Fitting a nanobody to an ester cyclase

How do you hold on to a protein surface that offers oily side chains, exposed backbone and very little charge? That was the problem posed by this site on an ester cyclase from Actinomycetota, where helices, strands and loops come together. Covering nonpolar groups is favorable, but only if the shapes match and buried polar atoms find partners.

The target sequence: MSLENNKALIRRLFEEVLPAGDPAAVPELVAPDFVDHNPLPGQIAGVDGIGYVVSTLHTAYPDLRFTVDDLVAEADRVVIRWTMRGTNTGPMFGQPPTGQSVEQTAIVIFGIAGGKIAERWASFSPRAG

The starting nanobody: EVQLVESGGGLVQPGGSLRLSCAASGSIASFSPAAWYRQAPGKGRELVAGIIFGILIQYADSVKGRFTISRDNAKNTLYLQMNSLRPEDTAVYYCAFFYFPTKSGSEVDYWGQGTLVTVSS

Folding the sequences together gives this model.
């Protein structure tokens, strides 16, 4: 079931890999020739860039978690709408933790090839402040 | 080598606004955590606002709702919009960036030289 397998891959990324904060798991899900069409500021290309994002976020927000609000698949595409939440209980900005919470939503399109994430397009909602 | 240059400081009346800019030169494309700090006379340097990957933003409680941090990667510039300024906001303001590969958020890798903001009647 190609569509269900593709959705399961994206669900695992957001529900298991990102919250666990282990960059070593990223190559299991993401192709080595991965292209991010909307890279985050400060993100390098490829799988290593994803690993850096995973490690940096989890260090600052050890309880980082995602809610999968919508998950839709067609052909080789998966679209996710997610809400990310966490509390700053780890070190960040060269400072002790602040205890402040964050909430961020986004819609992301992933392209799947060879059973792995090959590309993404992301649109982030404005932050409430 | 990375150089950070702040601008936009100055003298302003209480209730006024200022927009600080931090222009970066050199290879900072891999810098994600970026922040503004300030140091008032006789006090230590404190975090004002920080931004990670353009998506995770934190503010000091004292500035929340009045200051807005933003980052323009195309212009290689970090901003701090400061509204409803108070005398207590008087300080030298510094921008800061953290190098990739990361020292997991523990130390600032690059500091600017600072820009003075004075809020007085």
């Amino acid at each position: 079931m190609s569509l269900e397998n593709n959705k399961a891959l994206i669900r695992r990324l957001f529900e298991e890999v990102l919250p666990a904060g282990d960059p070593a798991a990223v190559p299991e899900l993401v192709a080595p020739d991965f292209v991010d069409h909307n890279p985050l500021p400060g993100q390098i290309a490829g799988v290593d860039g994803i690993g850096y994002v995973v490690s940096t976020l989890h260090t600052a927000y050890p309880d980082l978690r995602f809610t999968v609000d919508d998950l839709v698949a067609e052909a080789d595409r998966v679209v996710i709408r997610w809400t990310m939440r966490g509390t700053n209980t780890g070190p960040m900005f060269g400072q002790p933790p602040t205890g402040q919470s964050v909430e961020q939503t986004a819609i992301v399109i992933f392209g799947i090839a060879g059973g792995k994430i090959a590309e993404r397009w992301a649109s982030f909602s404005p932050r409430a402040g | 080598e990375v150089q950070l240059v702040e601008s936009g400081g100055g003298l302003v009346q209480p209730g006024g606004s200022l927009r600080l800019s931090c222009a970066a030169s050199g290879s900072i494309a891999s810098f994600s955590p970026a922040a503004w700090y300030r140091q008032a006379p006789g006090k230590g340097r404190e975090l004002v606002a920080g931004i990670i990957f353009g998506i995770l933003i934190q503010y000091a409680d004292s500035v929340k709702g009045r200051f807005t941090i933003s980052r323009d990667n195309a212009k290689n510039t970090l901003y701090l919009q400061m509204n409803s300024l108070r005398p207590e906001d008087t300080a030298v303001y510094y921008c800061a960036f953290f190098y990739f590969p990361t020292k997991s958020g523990s130390e600032v890798d690059y500091w600017g030289q600072g820009t003075l903001v004075t809020v007085s009647s």

Every structure and outcome here was a model's prediction, and none was measured in a laboratory. Residues are numbered sequentially along each chain, without an antibody numbering scheme.

At the start, the binder's second antigen-binding loop, CDR2, set Phe53 against the target's Leu40 and the helix from Tyr52 to Leu57, with Ile55 and Leu56 reaching the strands. Binder framework and loop residues surrounded the target's Phe93, while CDR1 met its Gly42. A script then made swaps in the binder, always building on the best design so far.

The first variant combined I52H, I57W and F98W, and it came out far behind in the prediction. The binder's Ile52 had rested against the target's Met92 and Phe93, and its Phe98 against that same ring, while Ile57 only grazed the target's Arg127. The model could no longer place the binder reliably. Added polarity and bulk around the target's Phe93 may have been responsible.

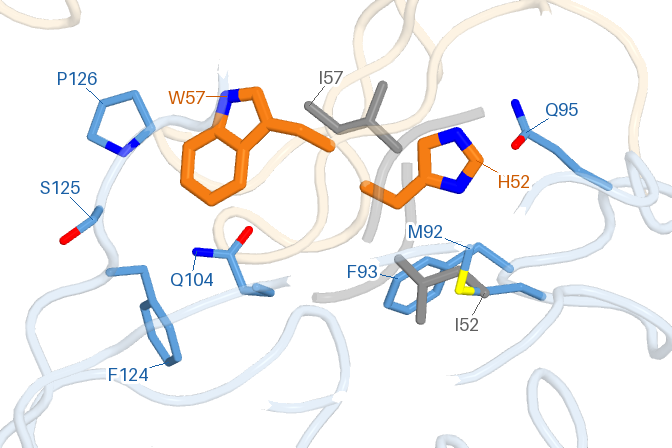
I57W and I52H near the target's Met92, Phe93 and Phe124, with old side chains gray, new ones orange and target residues blue. Throughout, dashed lines are the polar contacts of just the one model drawn; the text goes by what most predictions agree on, which may be fewer bonds.

With I55V, F98P and S106I, the binder was predicted to bind much worse. Valine shortened a side chain that had reached the target's Gln104 and Phe124, and proline removed an aromatic partner of its Phe93 while restricting the backbone. Either could have cost the variant its defined position. The binder's Ser106 had been marginal.

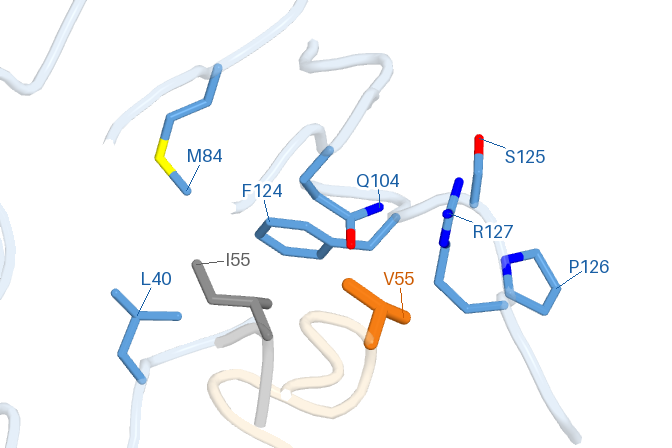
I55V beside the target's Leu40, Met84, Gln104 and Phe124.

Next came S30E, G54R and V108I, which also fell far behind in the prediction, with no dependable arrangement. The binder's Ser30 and Gly54 had only brushed the target, near its Gly42 and Pro41, and Val108 had no lasting contact. Those contacts explained little, though long charged side chains may have been hard to accommodate there.

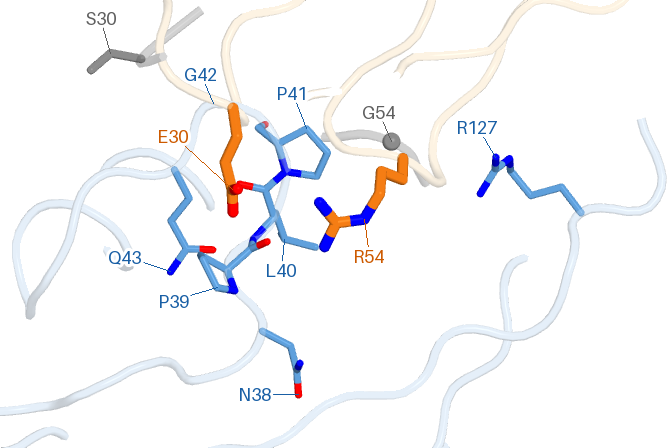
S30E and G54R near the target's Pro41 and Gly42, with the variant laid onto the earlier design's pose.

A29T, S30N and I52Y together were predicted to bind far worse. The binder's Ala29 had made a backbone hydrogen bond to the target's Gly42, and tyrosine put a broad ring where isoleucine had met the target's Met92 and Phe93. Crowding was plausible, but the model offered no trustworthy complex in which to check.

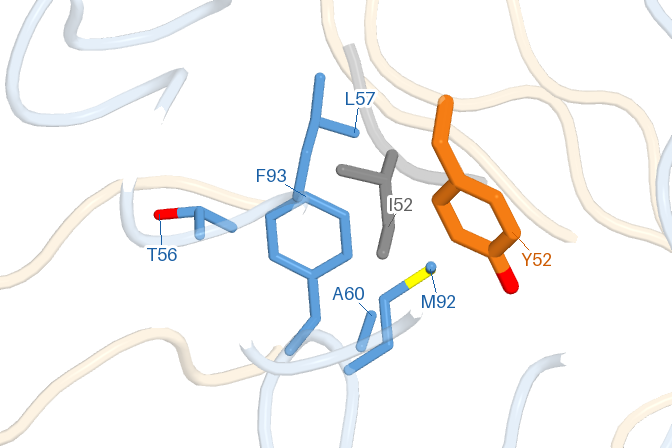
I52Y among the target's Thr56, Leu57, Met92 and Phe93.

For A34S, I52A and G105L, the prediction came out about level. Alanine at binder position 52 gave up the target's Met92 and most of the contact with its Phe93. Meanwhile the binder's new Leu105 leaned on both, and on the target's Thr56, and formed backbone hydrogen bonds to its Phe93 and Gly94. Position 34 stayed peripheral. One loop may have made up for the other's loss, but the starting design was kept.

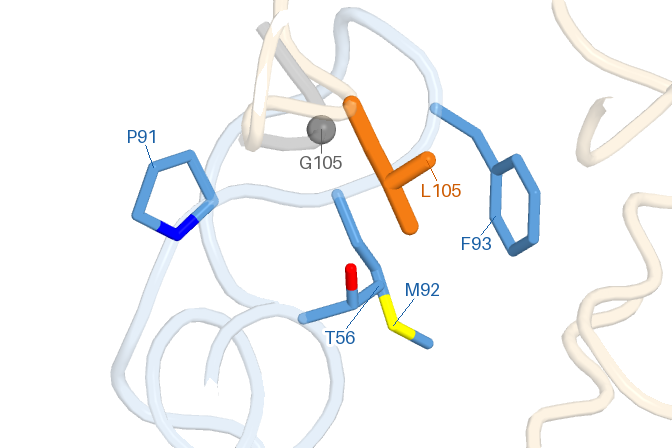
G105L beside the target's Thr56, Pro91, Met92 and Phe93.

The variant with S32G, I55F and F100Y came out ahead in the prediction. The binder's Phe55 kept the target's Gln104 and Phe124 and extended to Leu40 and Met84, suggesting that the ring filled nonpolar space isoleucine had left open. The binder's Gly32 made a backbone hydrogen bond to the target's Tyr52, where serine had rested on Gly42. The binder's Tyr100 moved from the target's Tyr52 to Thr56 and Thr59, and its Pro33 gained Thr56 too. No single swap could claim the credit, and all three were carried forward in the best design so far.

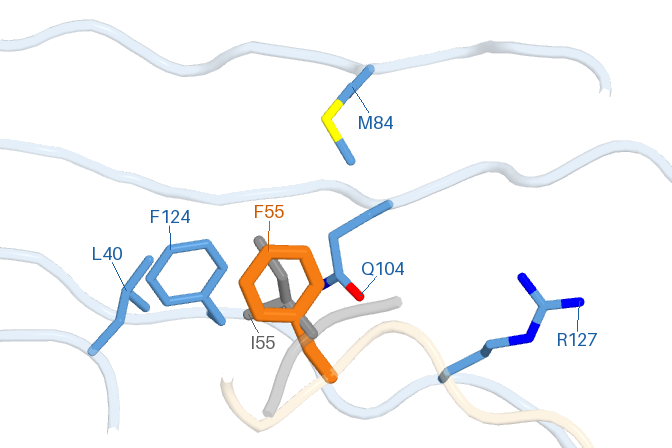
I55F among the target's Leu40, Met84, Gln104 and Phe124.

Predicted binding was worse with A29N, F31N and A34G. None of these binder positions had been in firm contact, yet the binder's Pro33 lost the target's Thr56, its Leu56 lost Met84, and its Gly105 lost a backbone hydrogen bond to Gly94. Changes in CDR1 seemed to alter how the other loops sat.

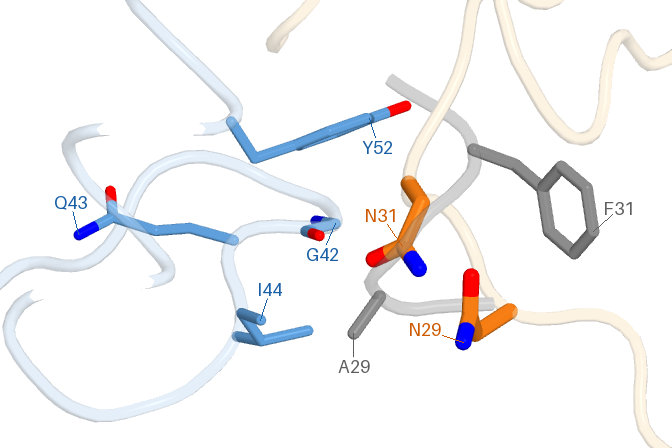
F31N and A29N near the target's Gly42, Ile44 and Tyr52.

G32V, A35Y and F53L put the binder far behind in the prediction, leaving its placement uncertain. Valine added a branch where the binder's backbone had bonded to the target's Tyr52, tyrosine added bulk near the target's Phe93, and leucine replaced the ring lying against the helix. Any of these could have spoiled the fit.

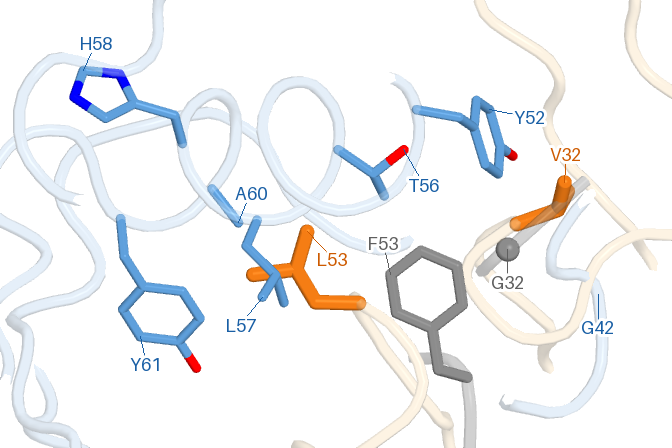
F53L and G32V near the target's Tyr52, Thr56 and Leu57, with the variant laid onto the earlier design's pose.

A variant carrying F31G, F53L and Y100F was predicted to bind worse. The binder's Leu53 still reached the target's Leu40, Val53 and Leu57, but missed Tyr52 and Thr56, so it covered less of the helix than phenylalanine had. The binder's Phe100 traded the target's Thr59 for Tyr52, and position 31 remained at the edge. Leucine at 53 was therefore compatible with a defined complex.

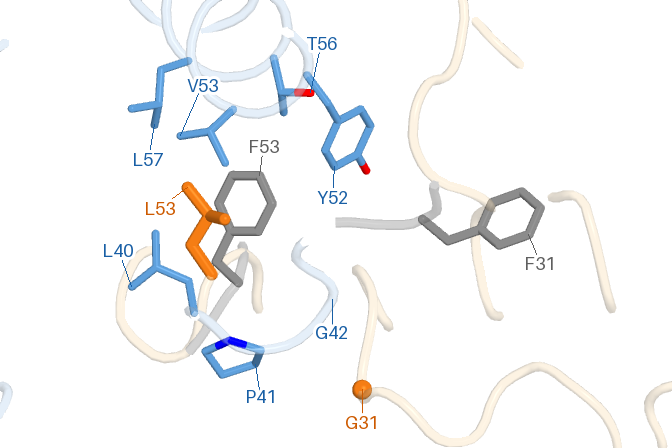
F53L and F31G beside the target's Leu40, Gly42, Tyr52 and Leu57.

The combination of I51L, F55Y and S106R came out behind in the prediction. The binder's Tyr55 retained the target's Leu40, Gln104 and Phe124 but lost Met84, perhaps because a hydroxyl suited that oily recess poorly. The binder's Leu51 only skimmed the target, as isoleucine had, and its Arg106 found no stable partner.

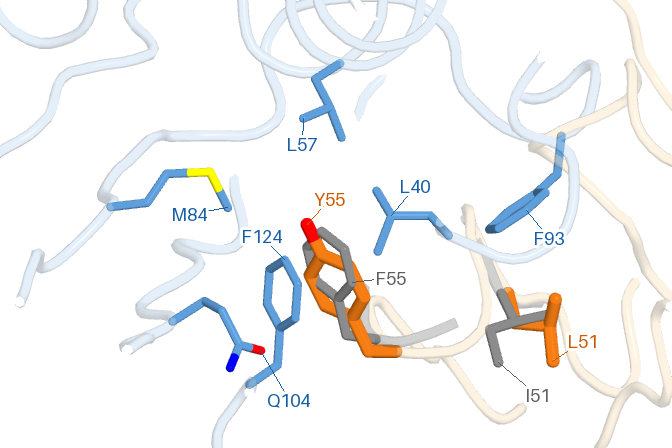
F55Y and I51L with the target's Leu40, Met84, Phe93 and Phe124.

I52R, F55H and P101Q led to much worse predicted binding and no credible docking. Arginine brought charge to the target's Met92 and Phe93, histidine brought a smaller polar ring to its Leu40 and Met84, and glutamine replaced a proline that had touched its Tyr52. Burying such groups means stripping off water, a cost these surfaces probably could not repay.

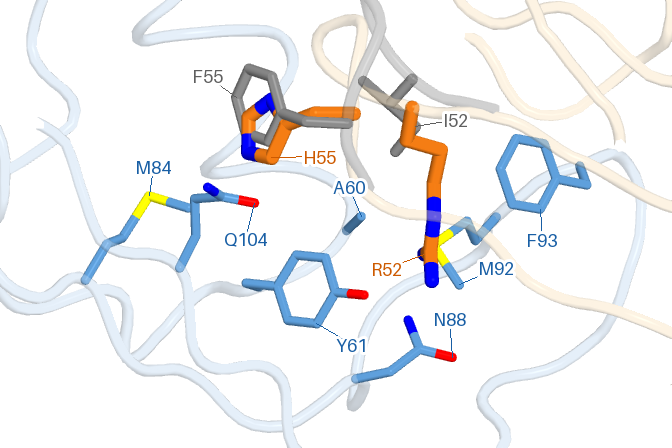
F55H and I52R near the target's Met84, Met92 and Phe93, with the variant laid onto the earlier design's pose.

With I52V, Y100F and S106G, the variant came out behind in the prediction. The binder's shorter Val52 held the target's Phe93 but lost Met92, and its Phe100 shifted from the target's threonines to Tyr52 and Val53. Position 106 stayed marginal, and the hydrogen bond from the binder's Gly32 disappeared. Y100F had again accompanied a decline, though never on its own.

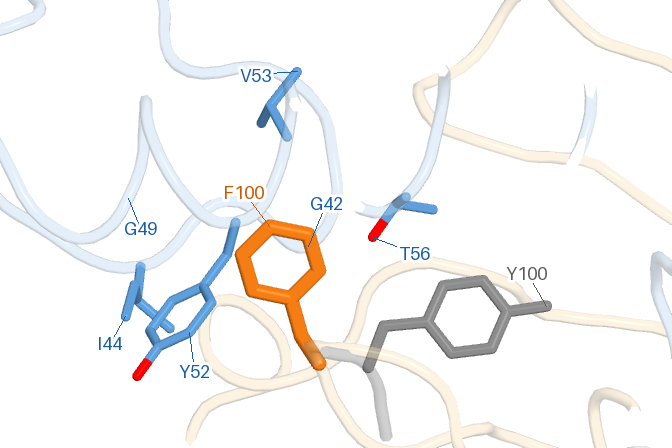
Y100F near the target's Tyr52, Val53 and Thr56, with the old binder laid onto the new pose.

I51V, F53L and Y100W left predicted binding essentially unchanged. The binder's Leu53 again missed the target's Tyr52 and Thr56, but its Trp100 covered both, reached Gly42 and Ile44, and hydrogen-bonded to the Gly42 backbone. The large ring, with its hydrogen-bond donor, may have offset the smaller leucine. The binder's Val51 remained peripheral, and these swaps were not kept.

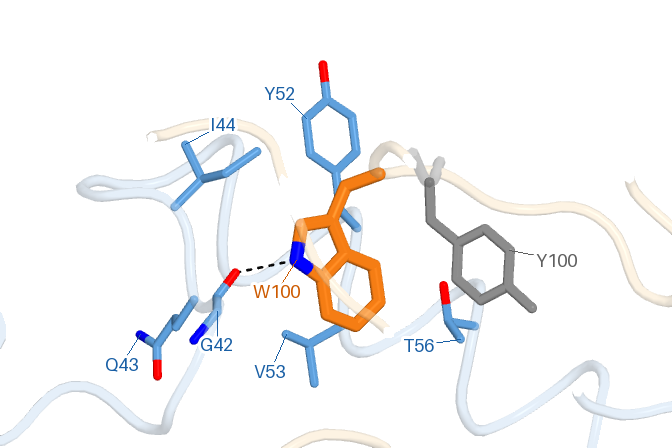
Y100W beside the target's Gly42, Ile44, Tyr52 and Thr56, with the old binder laid onto the new pose.

When F53L was joined by F31L and G105R, the binder was predicted to bind worse. Its Leu53 showed the same reduced reach, and its Gly32 and Pro33 lost their hold on the target's Tyr52 and Thr56. The binder's Leu31 was barely involved, and its Arg105 merely preserved the backbone bond to the target's Gly94. Little seemed to make up for the missing ring.

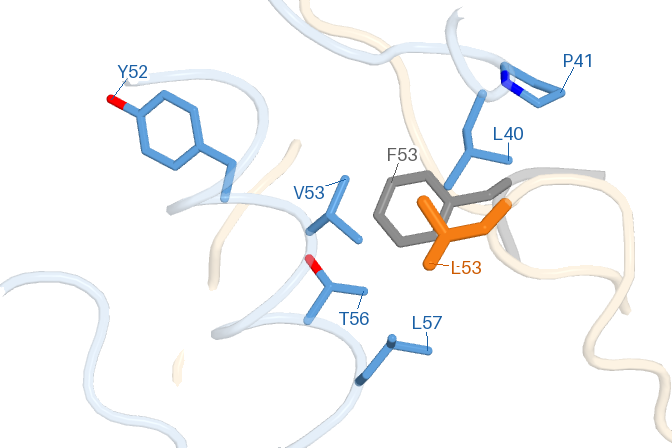
F53L against the target's Leu40, Tyr52, Val53, Thr56 and Leu57.

F31V, I51P and L56M came out far behind in the prediction, without a settled position. The binder's Leu56 had nestled among the target's Leu57, Tyr61, Met84 and Val102, where flexible methionine might have fitted less well. Binder positions 31 and 51 had made little contact, but proline at 51 could have distorted the strand leading into CDR2.

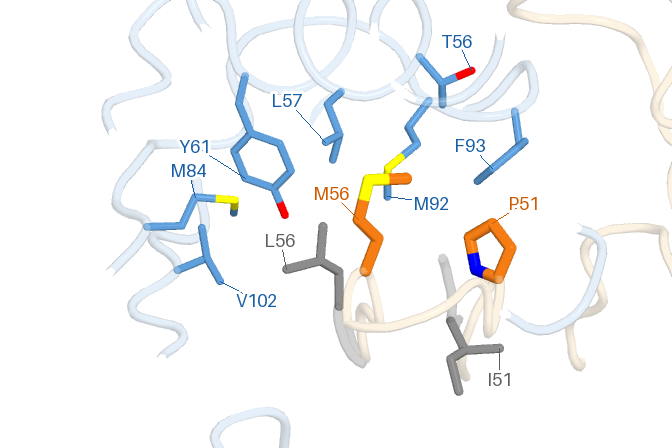
L56M and I51P near the target's Tyr61, Met84, Phe93 and Val102.

The prediction for S30P, F53V and S106T was likewise far worse, and the complex was poorly defined. The binder's Ser30 had made a backbone hydrogen bond to the target's Tyr52, which the constraints of proline may have disrupted. Valine at binder position 53 was probably too short to span the target's Leu40 and helix. Position 106 had little contact to lose.

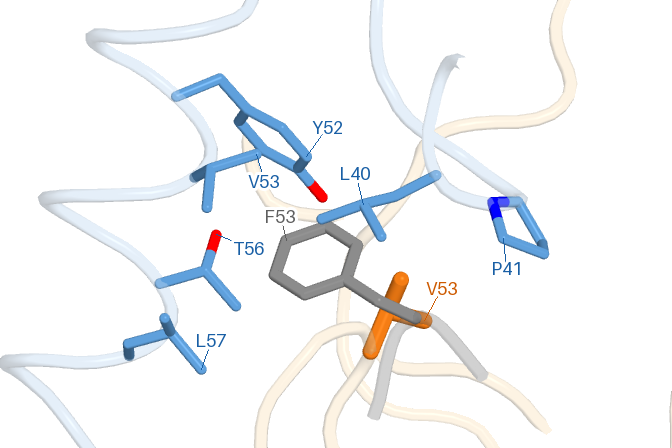
F53V near the target's Leu40, Tyr52 and Leu57, with the variant laid onto the earlier design's pose.

F53N, Y100K and S106A were predicted to bind far worse as well, with no reliable placement. The binder's Phe53 and Tyr100 had both lain against the target's helix. Replacing their rings with a small amide and a charged chain probably left that surface badly matched.

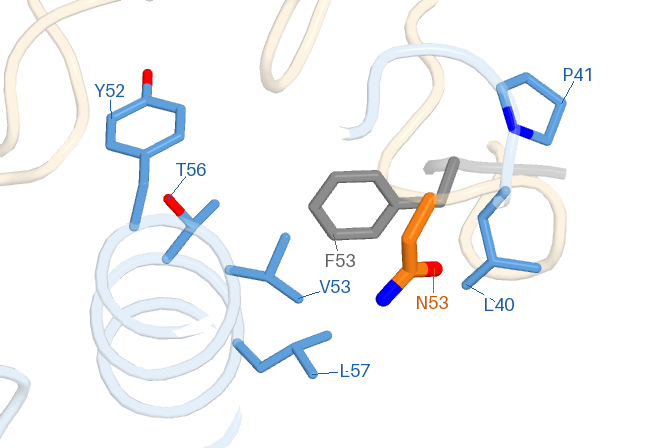
F53N beside the target's Leu40, Tyr52, Val53 and Leu57.

The variant with F31I, P33L and D109A came out far ahead in the prediction, and the binder shifted on the target. Its Leu33 kept the target's Phe93 but left Thr56, its Ile31 only brushed Pro41, and position 109 had no lasting contact before or after. The binder's Ala29 regained its backbone bond to the target's Gly42, its Phe53 added Phe93, and its Leu47 moved from Phe93 to Thr98. Hydrogen bonds from the binder's Gly32 and Tyr37 were lost. The new side chains' own contacts did not explain the gain. Replacing proline may have let CDR1 settle differently, but no variant isolated that swap. All three were kept.

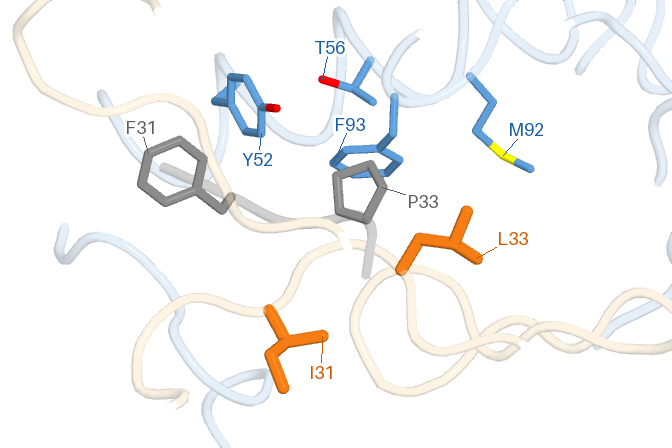
P33L and F31I near the target's Tyr52, Thr56, Met92 and Phe93.

This was the best design overall, carrying F31I, S32G, P33L, I55F, F100Y and D109A. It was predicted to bind far better than the start, although confidence in its interface was only moderate.

The final sequence: EVQLVESGGGLVQPGGSLRLSCAASGSIASIGLAAWYRQAPGKGRELVAGIIFGFLIQYADSVKGRFTISRDNAKNTLYLQMNSLRPEDTAVYYCAFFYYPTKSGSEVAYWGQGTLVTVSS

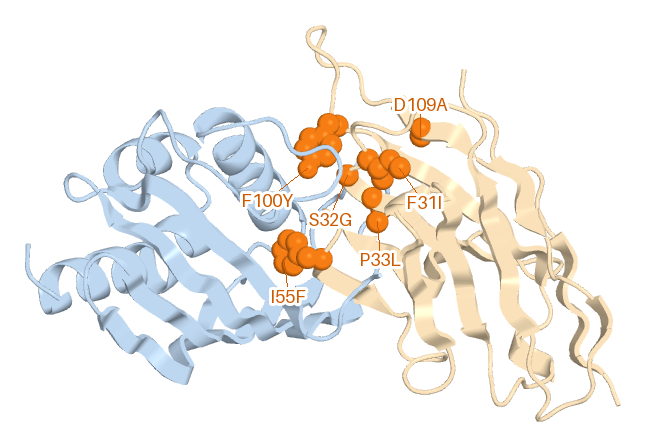
The whole final complex, with the target pale blue, the binder pale orange and side chains that differ from the start as orange spheres.

So what did this target want? With swaps always arriving in groups, the lessons were inferences, but the predictions favored a nonpolar CDR2. That meant phenylalanine at binder position 53, spanning the target's Leu40, helix and Phe93; phenylalanine at 55, against its Leu40, Met84 and Phe124; leucine at 56, by its Tyr61 and Val102; and isoleucine at 52, by its Met92. They favored a large aromatic at binder position 100, tyrosine or possibly tryptophan, along the helix, and cover for the target's Phe93 from the binder's Leu33 and Phe98. Hydrogen bonds completed the final model, from the binder's Ala29 backbone to the target's Gly42, and from its Gln58 to the target's Tyr61 and Thr98.

The predictions argued against polar, charged or bulky replacements at binder position 52, polar groups at 53 and 55, and shrinking either of those rings without compensation nearby. New prolines appeared only in variants that fell far behind. Above all, the predictions favored keeping the oily center well covered, with CDR1 shaped to let the other loops sit against it.